User: The target is a CheW-like domain-containing protein from Oceanospirillales. Its site spans several strands, their neighbouring loops and a little helix, and faces a 63-residue minibinder.

Target: MTQSMIYLRFEIAGQVYALASDAIVEVIPCIPVNGMAHTSPAVAGTLNYRGGLIPVIDLAMLFNEQPSARYTSTRTVVVNYREVDGETLHLALIAEQATETMKLDDEAFNPQVINNGHIPYSGAATLETGQLLYRLEVHDILPPDLQGQLYPQHHLDEESVNHVD

Starting binder: SKEERLIREYFEEYGLTLLPEMIELVKEYFKELKENGLAYVGEDGKLYVPAAAYLNAELREAR

Predicted complex (target, then binder):
Amino acid sequence: MTQSMIYLRFEIAGQVYALASDAIVEVIPCIPVNGMAHTSPAVAGTLNYRGGLIPVIDLAMLFNEQPSARYTSTRTVVVNYREVDGETLHLALIAEQATETMKLDDEAFNPQVINNGHIPYSGAATLETGQLLYRLEVHDILPPDLQGQLYPQHHLDEESVNHVD
Amino acid sequence: SKEERLIREYFEEYGLTLLPEMIELVKEYFKELKENGLAYVGEDGKLYVPAAAYLNAELREAR
Repeated sequence: MTQSMIYLRFEIAGQVYALASDAIVEVIPCIPVNGMAHTSPAVAGTLNYRGGLIPVIDLAMLFNEQPSARYTSTRTVVVNYREVDGETLHLALIAEQATETMKLDDEAFNPQVINNGHIPYSGAATLETGQLLYRLEVHDILPPDLQGQLYPQHHLDEESVNHVD
Repeated sequence: SKEERLIREYFEEYGLTLLPEMIELVKEYFKELKENGLAYVGEDGKLYVPAAAYLNAELREAR
């Protein structure tokens, strides 16, 4: 049985990606944030989301070592990064050209696409335009050392939660 | 100011709280959006960004 899902379409360094709508909390305008000293250049800063600070990651900087362009089509995408002990950990992603959705069948993505070693996609599709479209996996988007720096109290690699009271 | 309040209220609907030092930078960003016809103040006195509102509505319907 073929299922269709809604994806957010965006770009990283001119390549087109899709993120499933169920991972997305909100897409907001790309507002300026203060950077964080002593972390990866890909960390653009933090945002106060619902009373808690969440990291903001510049996807173009993370995967292409060049900051995202500050166009009005560049957006900040708040995502459900992971769930730990019933708590949702949030992450914000700066993504270029993040202005449109697409409805695609799960069968459109070929899961055997060659991994380029940098971007954690789970499959690729060829659109009617001939463009390649890569499905982004939010759960694996952060390198392990950066994950540890940004979420030090959660031990995400072990899927365990230490209480913080 | 009135403009600062509108911007804060816009982001509060998304759960975001802006630091005071970010306000001037965000004001410049929204000024650019308004000049390009991408944002406006509605009859209810609220700040709207139609393209973002459409996008978020489509994403919510898919959930």

How do they meet?

Model: The binder's first two helices and the loop between them lie against target I28, P29, I31 and the stretch from L47 to R50. Its third helix covers target L8, V27 and T101. All structures and binding effects here are computed rather than measured. Each mutant is compared with the incumbent, the best design so far, and residues belong to the binder unless marked as the target's.

User: In the loop, L16 rests on target I28, L47 and Y49, while L18 grazes target I31. Does L16Q+L18K hurt binding?

Model: Yes, it is predicted to hurt, so the start stays. The mutant cannot be placed reliably on the target. Losing two hydrophobic side chains beside a nonpolar patch is a plausible cause.

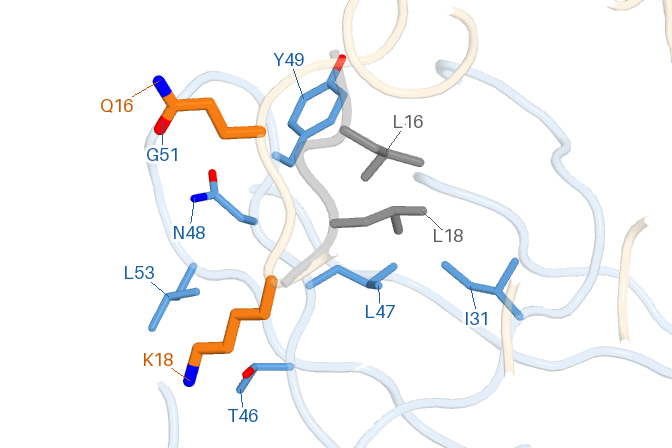
L16Q+L18K is overlaid on the earlier pose, with old side chains gray, new ones orange and target residues, including I31, L47 and Y49, blue. Each close-up shows one of several predicted models, with close polar atoms joined by dashes; some don't hold up in repeat predictions, and the text doesn't count them.

User: Loop residue T17 touches target N48 and shares a backbone hydrogen bond with it; F30, in helix 2, has no consistent contact. Predict the consequence of T17S+F30Y for target engagement.

Model: Weaker engagement is expected, and the pair is dropped. The binding geometry is too uncertain for contacts to explain why.

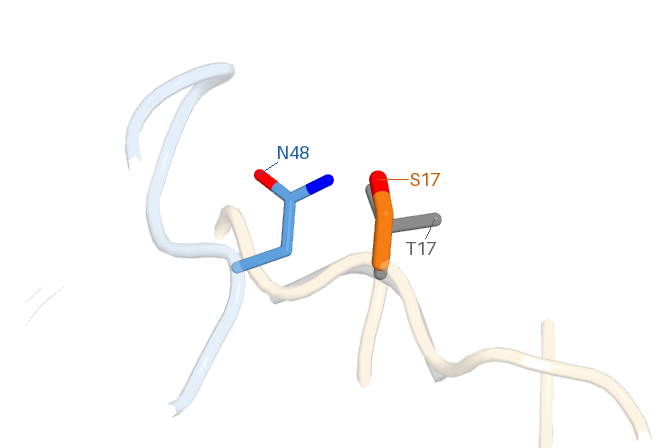
T17S is shown beside target N48.

User: How does T17S alone, at that same contact with target N48, change affinity?

Model: Predicted affinity is about unchanged, so T17 stays. Serine preserves both the packing and the backbone bond. This suggests that the previous loss comes from F30Y or from the combination.

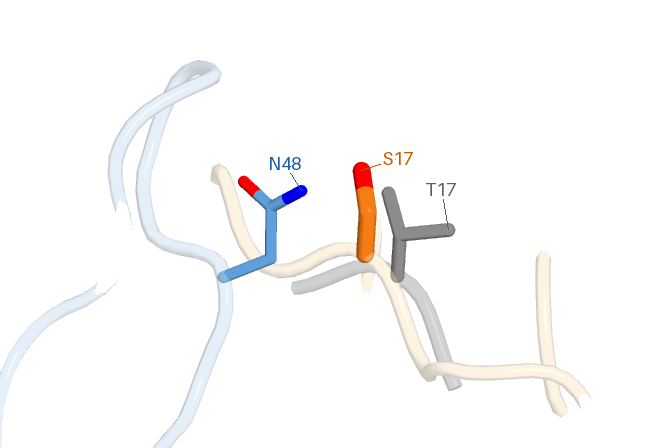
The single mutation T17S is shown with target N48.

User: M22, in helix 2, only brushes target P32 and V33. Compare M22Q with the incumbent: which binds more tightly?

Model: The mutant, by a large predicted margin, and it becomes the incumbent. Q22 only skims target V33, T46 and L47, but F11 gains contact with target I28, and L18 with target I31. Glutamine may help neighbouring hydrophobic residues settle; its own contacts hardly explain the gain.

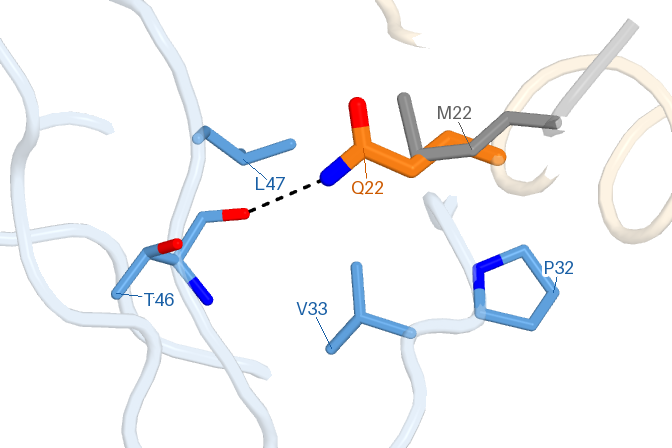
M22Q is shown near target P32, V33, T46 and L47.

User: Loop residue L38 currently lacks a stable contact, and L59, in helix 3, meets target S21, I24 and T101. Is the effect of L38F+L59F on affinity positive, negative or null?

Model: Negative in the predictions, so both leucines stay. F38 grazes target T72 and F59 adds target I6, L8 and V27, but L55 loses target L8 and E32 loses target T72. The rings may displace their neighbours.

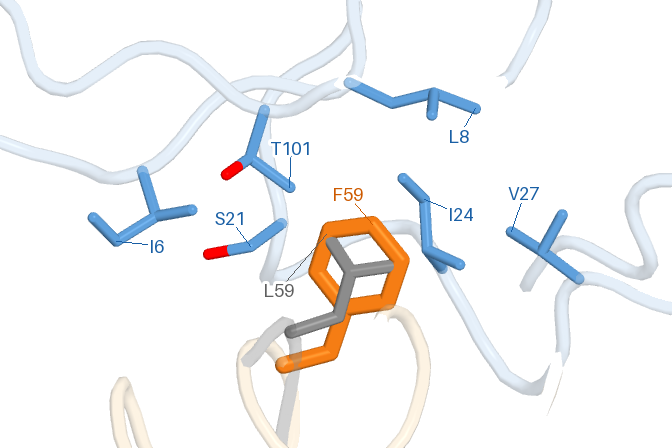
L59F is shown among target I6, L8, S21, I24, V27 and T101.

User: L18 now rests on target I31, and L33, in helix 2, on target T72. Gain, loss or no change from L18F+L33S?

Model: A large predicted loss, and neither is kept. F18 reaches target I31 and L47, but S33 makes no lasting contact, E32 leaves target T72 and V26 leaves target P32. Serine may be too small to support helix 2 there, though F18 could share the blame.

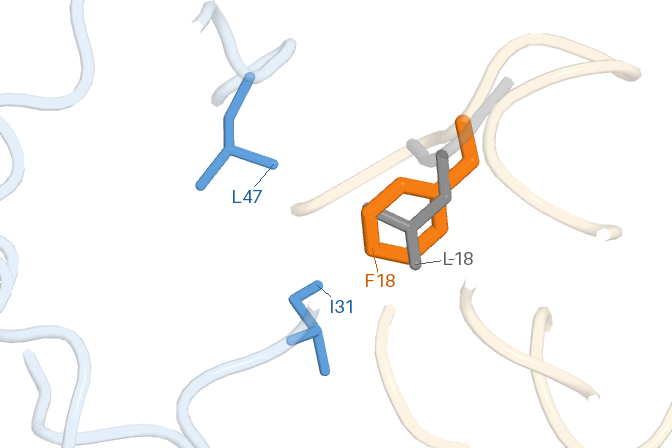
L18F is shown with target I31 and L47.

User: Q22 lightly touches target V33, T46 and L47, while A52, in helix 3, skims target V27 and R75. Does Q22D+A52N hurt binding?

Model: Yes, modelled binding weakens, so the incumbent stands. D22 hydrogen-bonds to target N34, and N52 to target R75 and the V27 backbone. These bonds may not repay the cost of stripping water from polar groups.

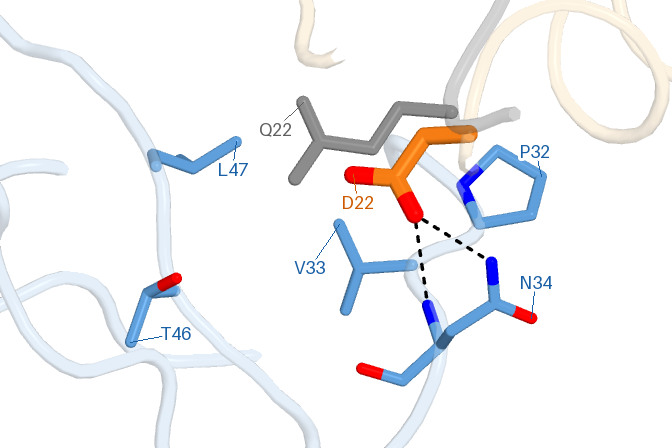
Q22D is shown near target V33, N34 and T46.

User: L33 leans on target T72, while Y48, on a binder strand, has no regular target partner. What does L33W+Y48K do to engagement?

Model: Stronger engagement is predicted, and both mutations carry forward. W33 spans target P29 and T72, and Y29 gains target R70, while K48 still lacks a partner. Ring packing against proline is a likely contributor, though neither mutation is tested alone.

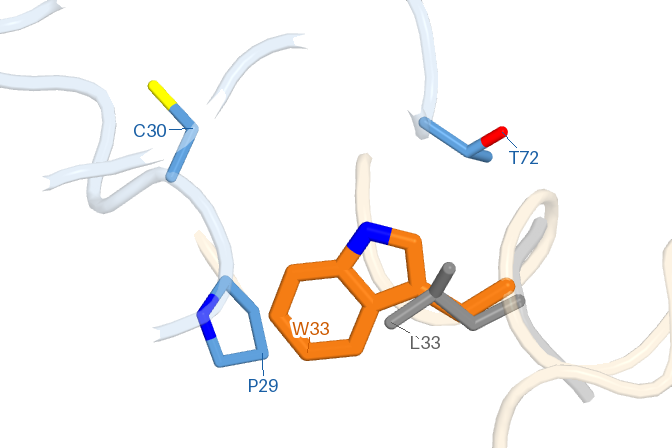
L33W is shown with target P29, C30 and T72.

User: N36, in helix 2, brushes target T72, and E58, in helix 3, hydrogen-bonds to target T101. How does N36Q+E58L change affinity?

Model: Computed affinity stays about level, and the pair is not adopted. Q36 gains a hydrogen bond to target T72, while L58 cannot keep the one to target T101. The effects may cancel, or both may be small.

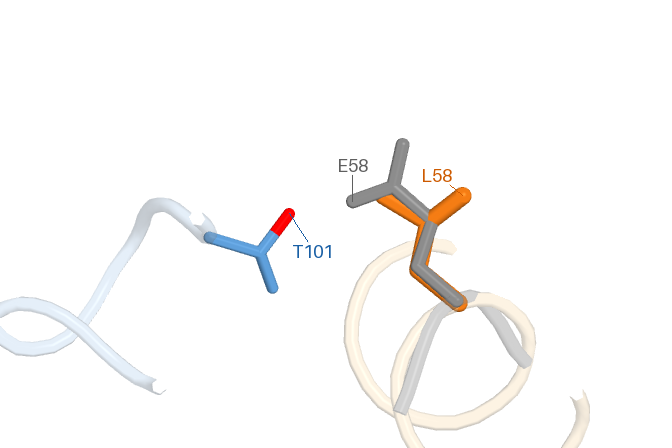
E58L is shown beside target T101.

User: L16 now contacts target L47 and Y49, and L25, in helix 2, covers target P32 and V33. Which binds more tightly, L16Y+L25W or the incumbent?

Model: The incumbent, by a wide predicted margin, so it stays. Y16 adds target E26, I28 and V78, but W25 keeps only target P32, and V26 loses target I31. Two bulky replacements together may disturb the seating of helix 2.

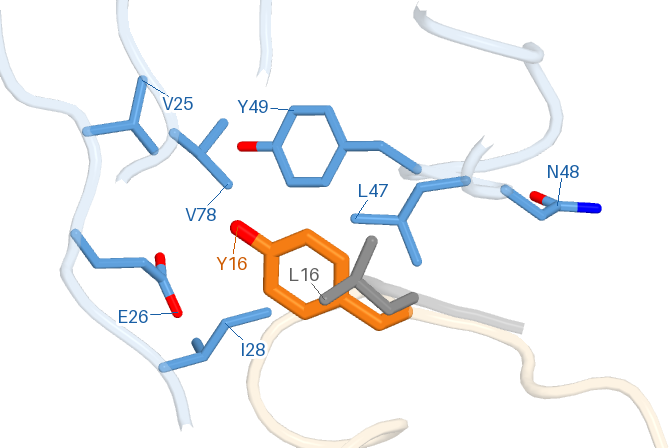
L16Y is shown among target E26, I28, L47, Y49 and V78.

User: In helix 1, Y10 lies against target P29, and Y14 against target E26 and I28. Is the effect of Y10W+Y14F positive, negative or null?

Model: Strongly negative for predicted affinity, so both tyrosines remain. The new rings keep the same partners, but Q22 loses a hydrogen bond it makes in the incumbent to the target T46 backbone, and V49 loses target P29. Extra bulk or the missing hydroxyls could matter; the local contacts do not settle it.

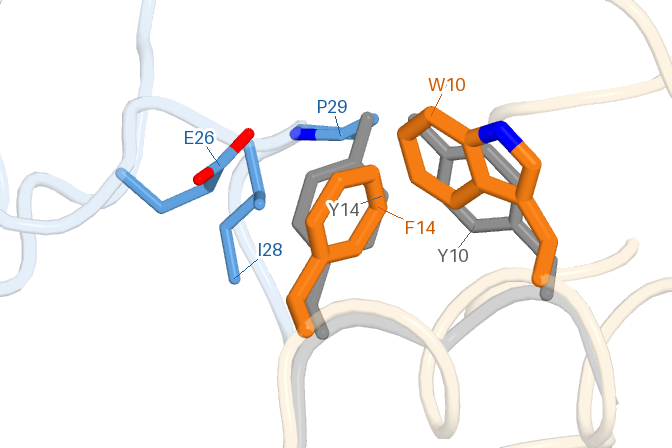
Y10W+Y14F is shown with target E26, I28 and P29.

User: F11, in helix 1, bridges target I28 and I31, while L25 touches target P32 and V33. Gain, loss or no change from F11I+L25M?

Model: A large computed loss, and the mutant is set aside. I11 contacts target P29 instead, Y10 loses that proline, and M25 retains only target P32. Isoleucine may lack the reach to bridge the patch, though its effect is not separated from methionine's.

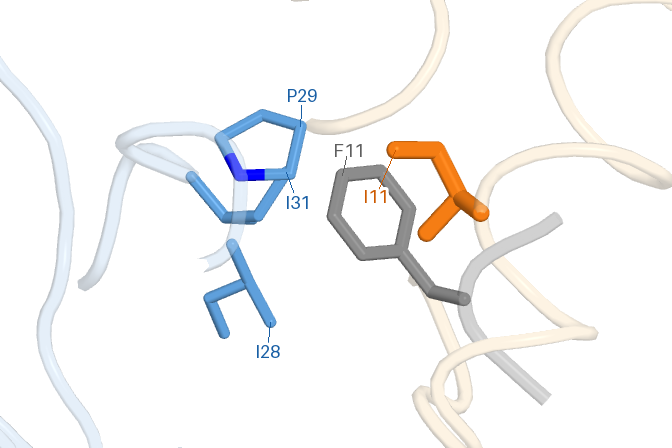
F11I is shown with target I28, P29 and I31.

User: L16 sits on target L47 and Y49, and A52 just reaches target V27, P29 and R75. Does L16I+A52I hurt binding?

Model: No, it is predicted to help, and this becomes the incumbent. I16 contacts target I28 and Y49, while I52 nestles against target I28, P29 and R75. Isoleucine plausibly fills space that alanine leaves open, without asparagine's polarity, but the credit belongs to the pair.

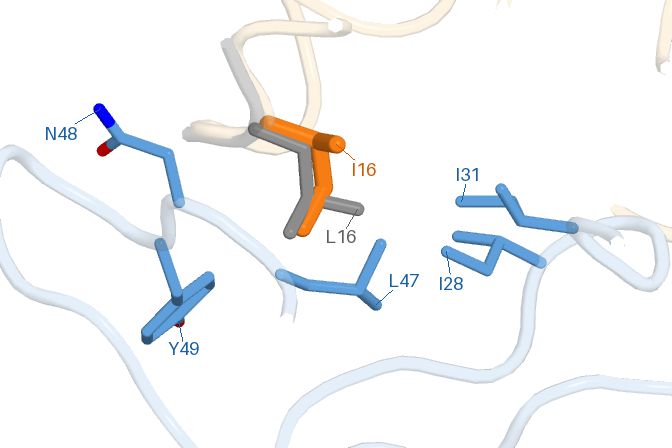
L16I is shown near target I28, L47 and Y49.

User: With I16 against target I28 and Y49, predict the consequence of I16N for engagement.

Model: Engagement is expected to weaken, so I16 stays. N16 gives up both partners and meets target L47 instead. Because the two side chains are similar in size, this single mutation points to a preference for hydrophobic character here.

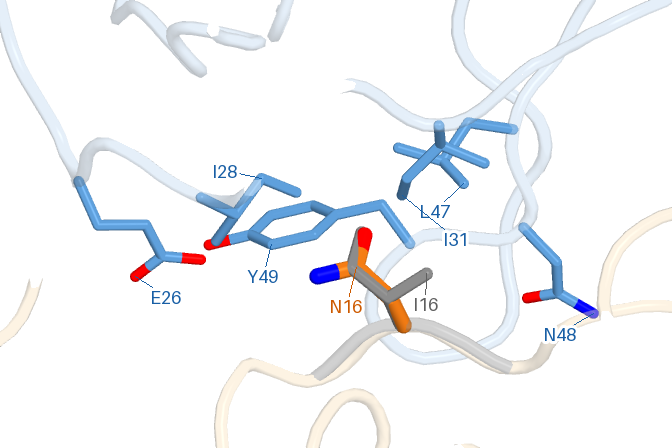
I16N is shown near target I28, L47 and Y49.

User: Loop residue G15 shares a backbone hydrogen bond with target R50. How does G15L change affinity?

Model: It leaves predicted affinity much the same, and G15 is retained. Leucine keeps the bond and adds packing against target R50. The backbone interaction seems to matter more than the side chain.

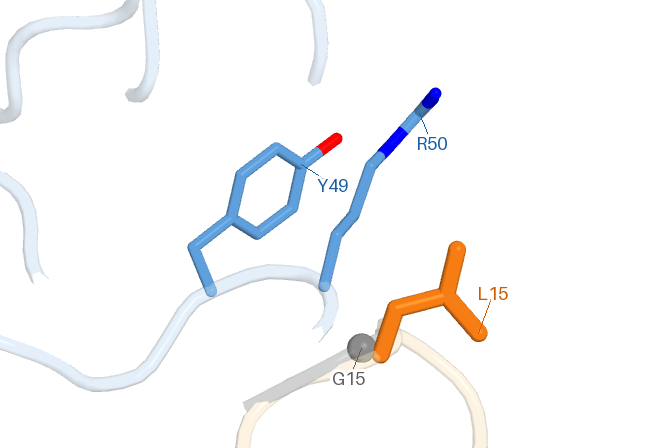
G15L is shown beside target Y49 and R50.

User: In helix 3, I52 contacts target I28, P29 and R75, and L55 sits among target L8, V27, T99 and E100. Which binds more tightly, I52W+L55Q or the incumbent?

Model: The incumbent is predicted to bind far more tightly, and it stays. W52 keeps the same partners. Q55 hydrogen-bonds to target R75 and the backbones of target A98 and T99, but leaves target L8 and V27. Trading nonpolar packing for polar bonds is probably costly, and tryptophan's bulk may contribute.

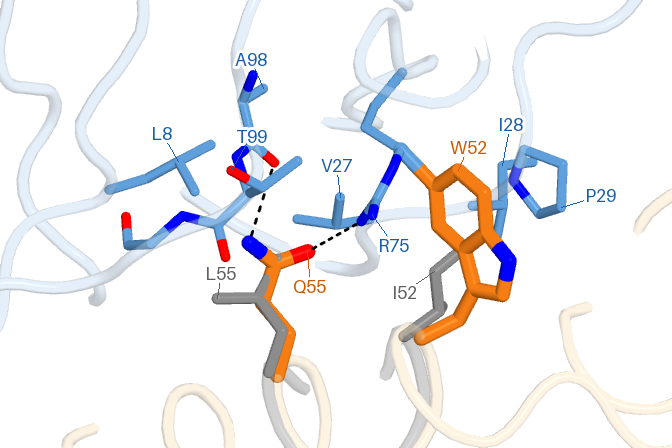
I52W+L55Q is shown with target L8, V27, P29, R75 and T99.

User: G15 bonds to the backbone of target R50, and W33 covers target P29 and T72. Is the effect of G15K+W33M positive, negative or null?

Model: Essentially null in the predictions, so neither is adopted. K15 keeps the bond and lies along target Y49 and R50, while M33 retains both of tryptophan's partners. A flexible hydrophobic chain can apparently replace the ring, at least alongside K15.

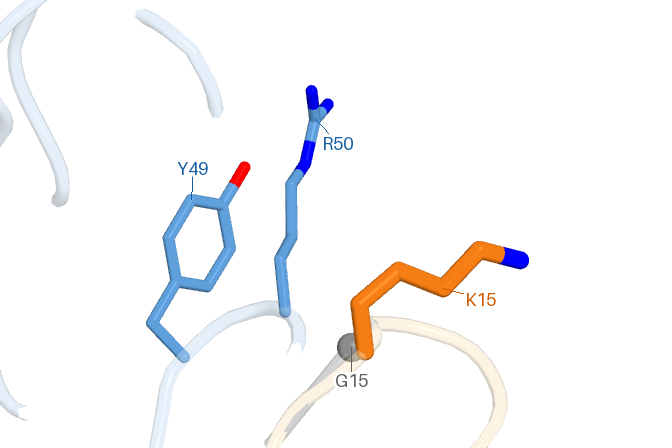
G15K is shown beside target Y49 and R50.

User: I16 touches target I28 and Y49; N56, in helix 3, rests on target V27 and hydrogen-bonds to its backbone. Gain, loss or no change from I16Q+N56V?

Model: A large loss in modelled binding, so the incumbent holds. Q16 shifts to target L47, as N16 does. V56 only grazes target V27, and its side chain cannot hydrogen-bond. Two separate anchors probably weaken together.

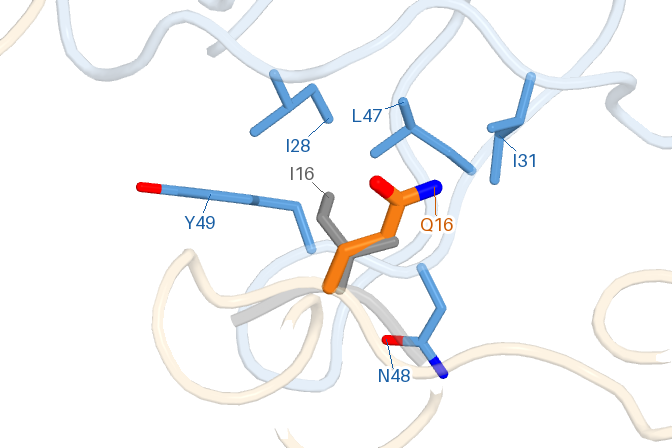
I16Q is shown near target I28, L47 and Y49.

User: Again I16 meets target I28 and Y49, and W33 meets target P29 and T72. Does I16Y+W33L hurt binding?

Model: No, predicted binding is essentially unchanged, and the incumbent stays. Y16 keeps both partners, adds target L47 and V78, and hydrogen-bonds to target E26, while L33 loses target P29. These changes may offset each other. Tyrosine's tolerance here suggests that the L16Y+L25W loss involves W25 or that particular combination.

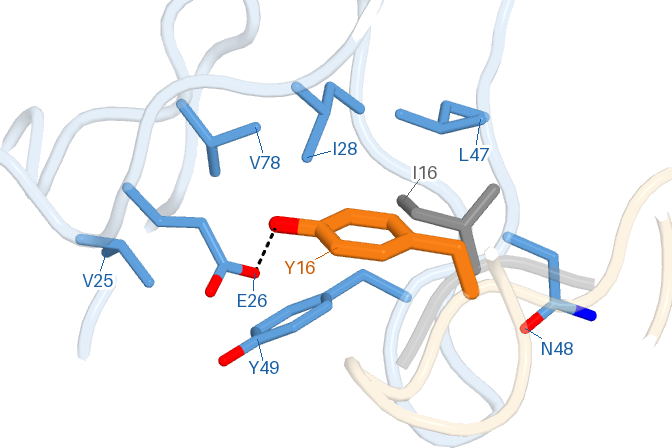
I16Y is shown among target E26, I28, L47, Y49 and V78.

User: Which design ranks best overall?

Model: The one carrying L16I+M22Q+L33W+Y48K+A52I. It is predicted to bind far better than the start, with a confidently modelled interface.

Its sequence: SKEERLIREYFEEYGITLLPEQIELVKEYFKEWKENGLAYVGEDGKLKVPAIAYLNAELREAR

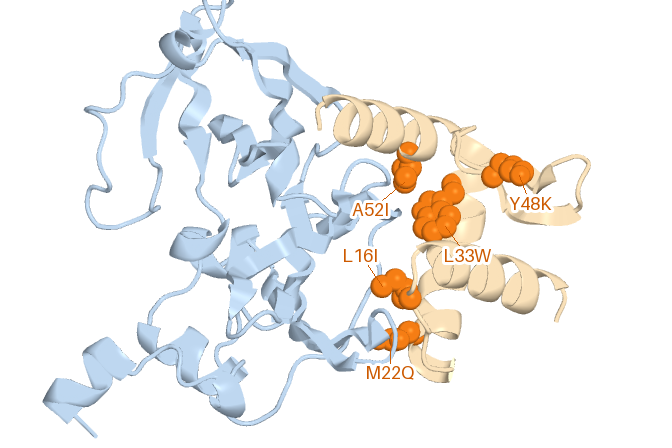
The whole complex shows the target in pale blue and the binder in pale orange, with side chains that differ from the start as orange spheres.

User: What does this target want from a binder?

Model: The predictions favor hydrophobic cover over target I28, P29, I31 and Y49, supplied by aromatic Y10, F11 and Y14 together with I16, L18 and I52. In helix 2, they favor glutamine at 22, the clearest single gain, along with leucine at 25 and a sizeable nonpolar residue at 33 beside target T72. In helix 3, they favor leucines at 55 and 59 near target L8.

The favored polar contacts largely involve the target's backbone: positions 15 and 17 pair with target R50 and N48, Q22 with target T46, and N56 with target V27. R60 adds a salt bridge to target E26. Positions 15 and 17 tolerate the replacements tried, which can preserve those backbone bonds.

The predictions disfavor an amide side chain at 16. With less certainty, since the mutations come in pairs, they also disfavor serine at 33, polar residues at 52 or 55, loss of the F11 ring or N56 amide, and bulkier rings at 10, 18, 25 or 59. Extra contacts often bring no predicted benefit, especially when neighbouring residues lose theirs.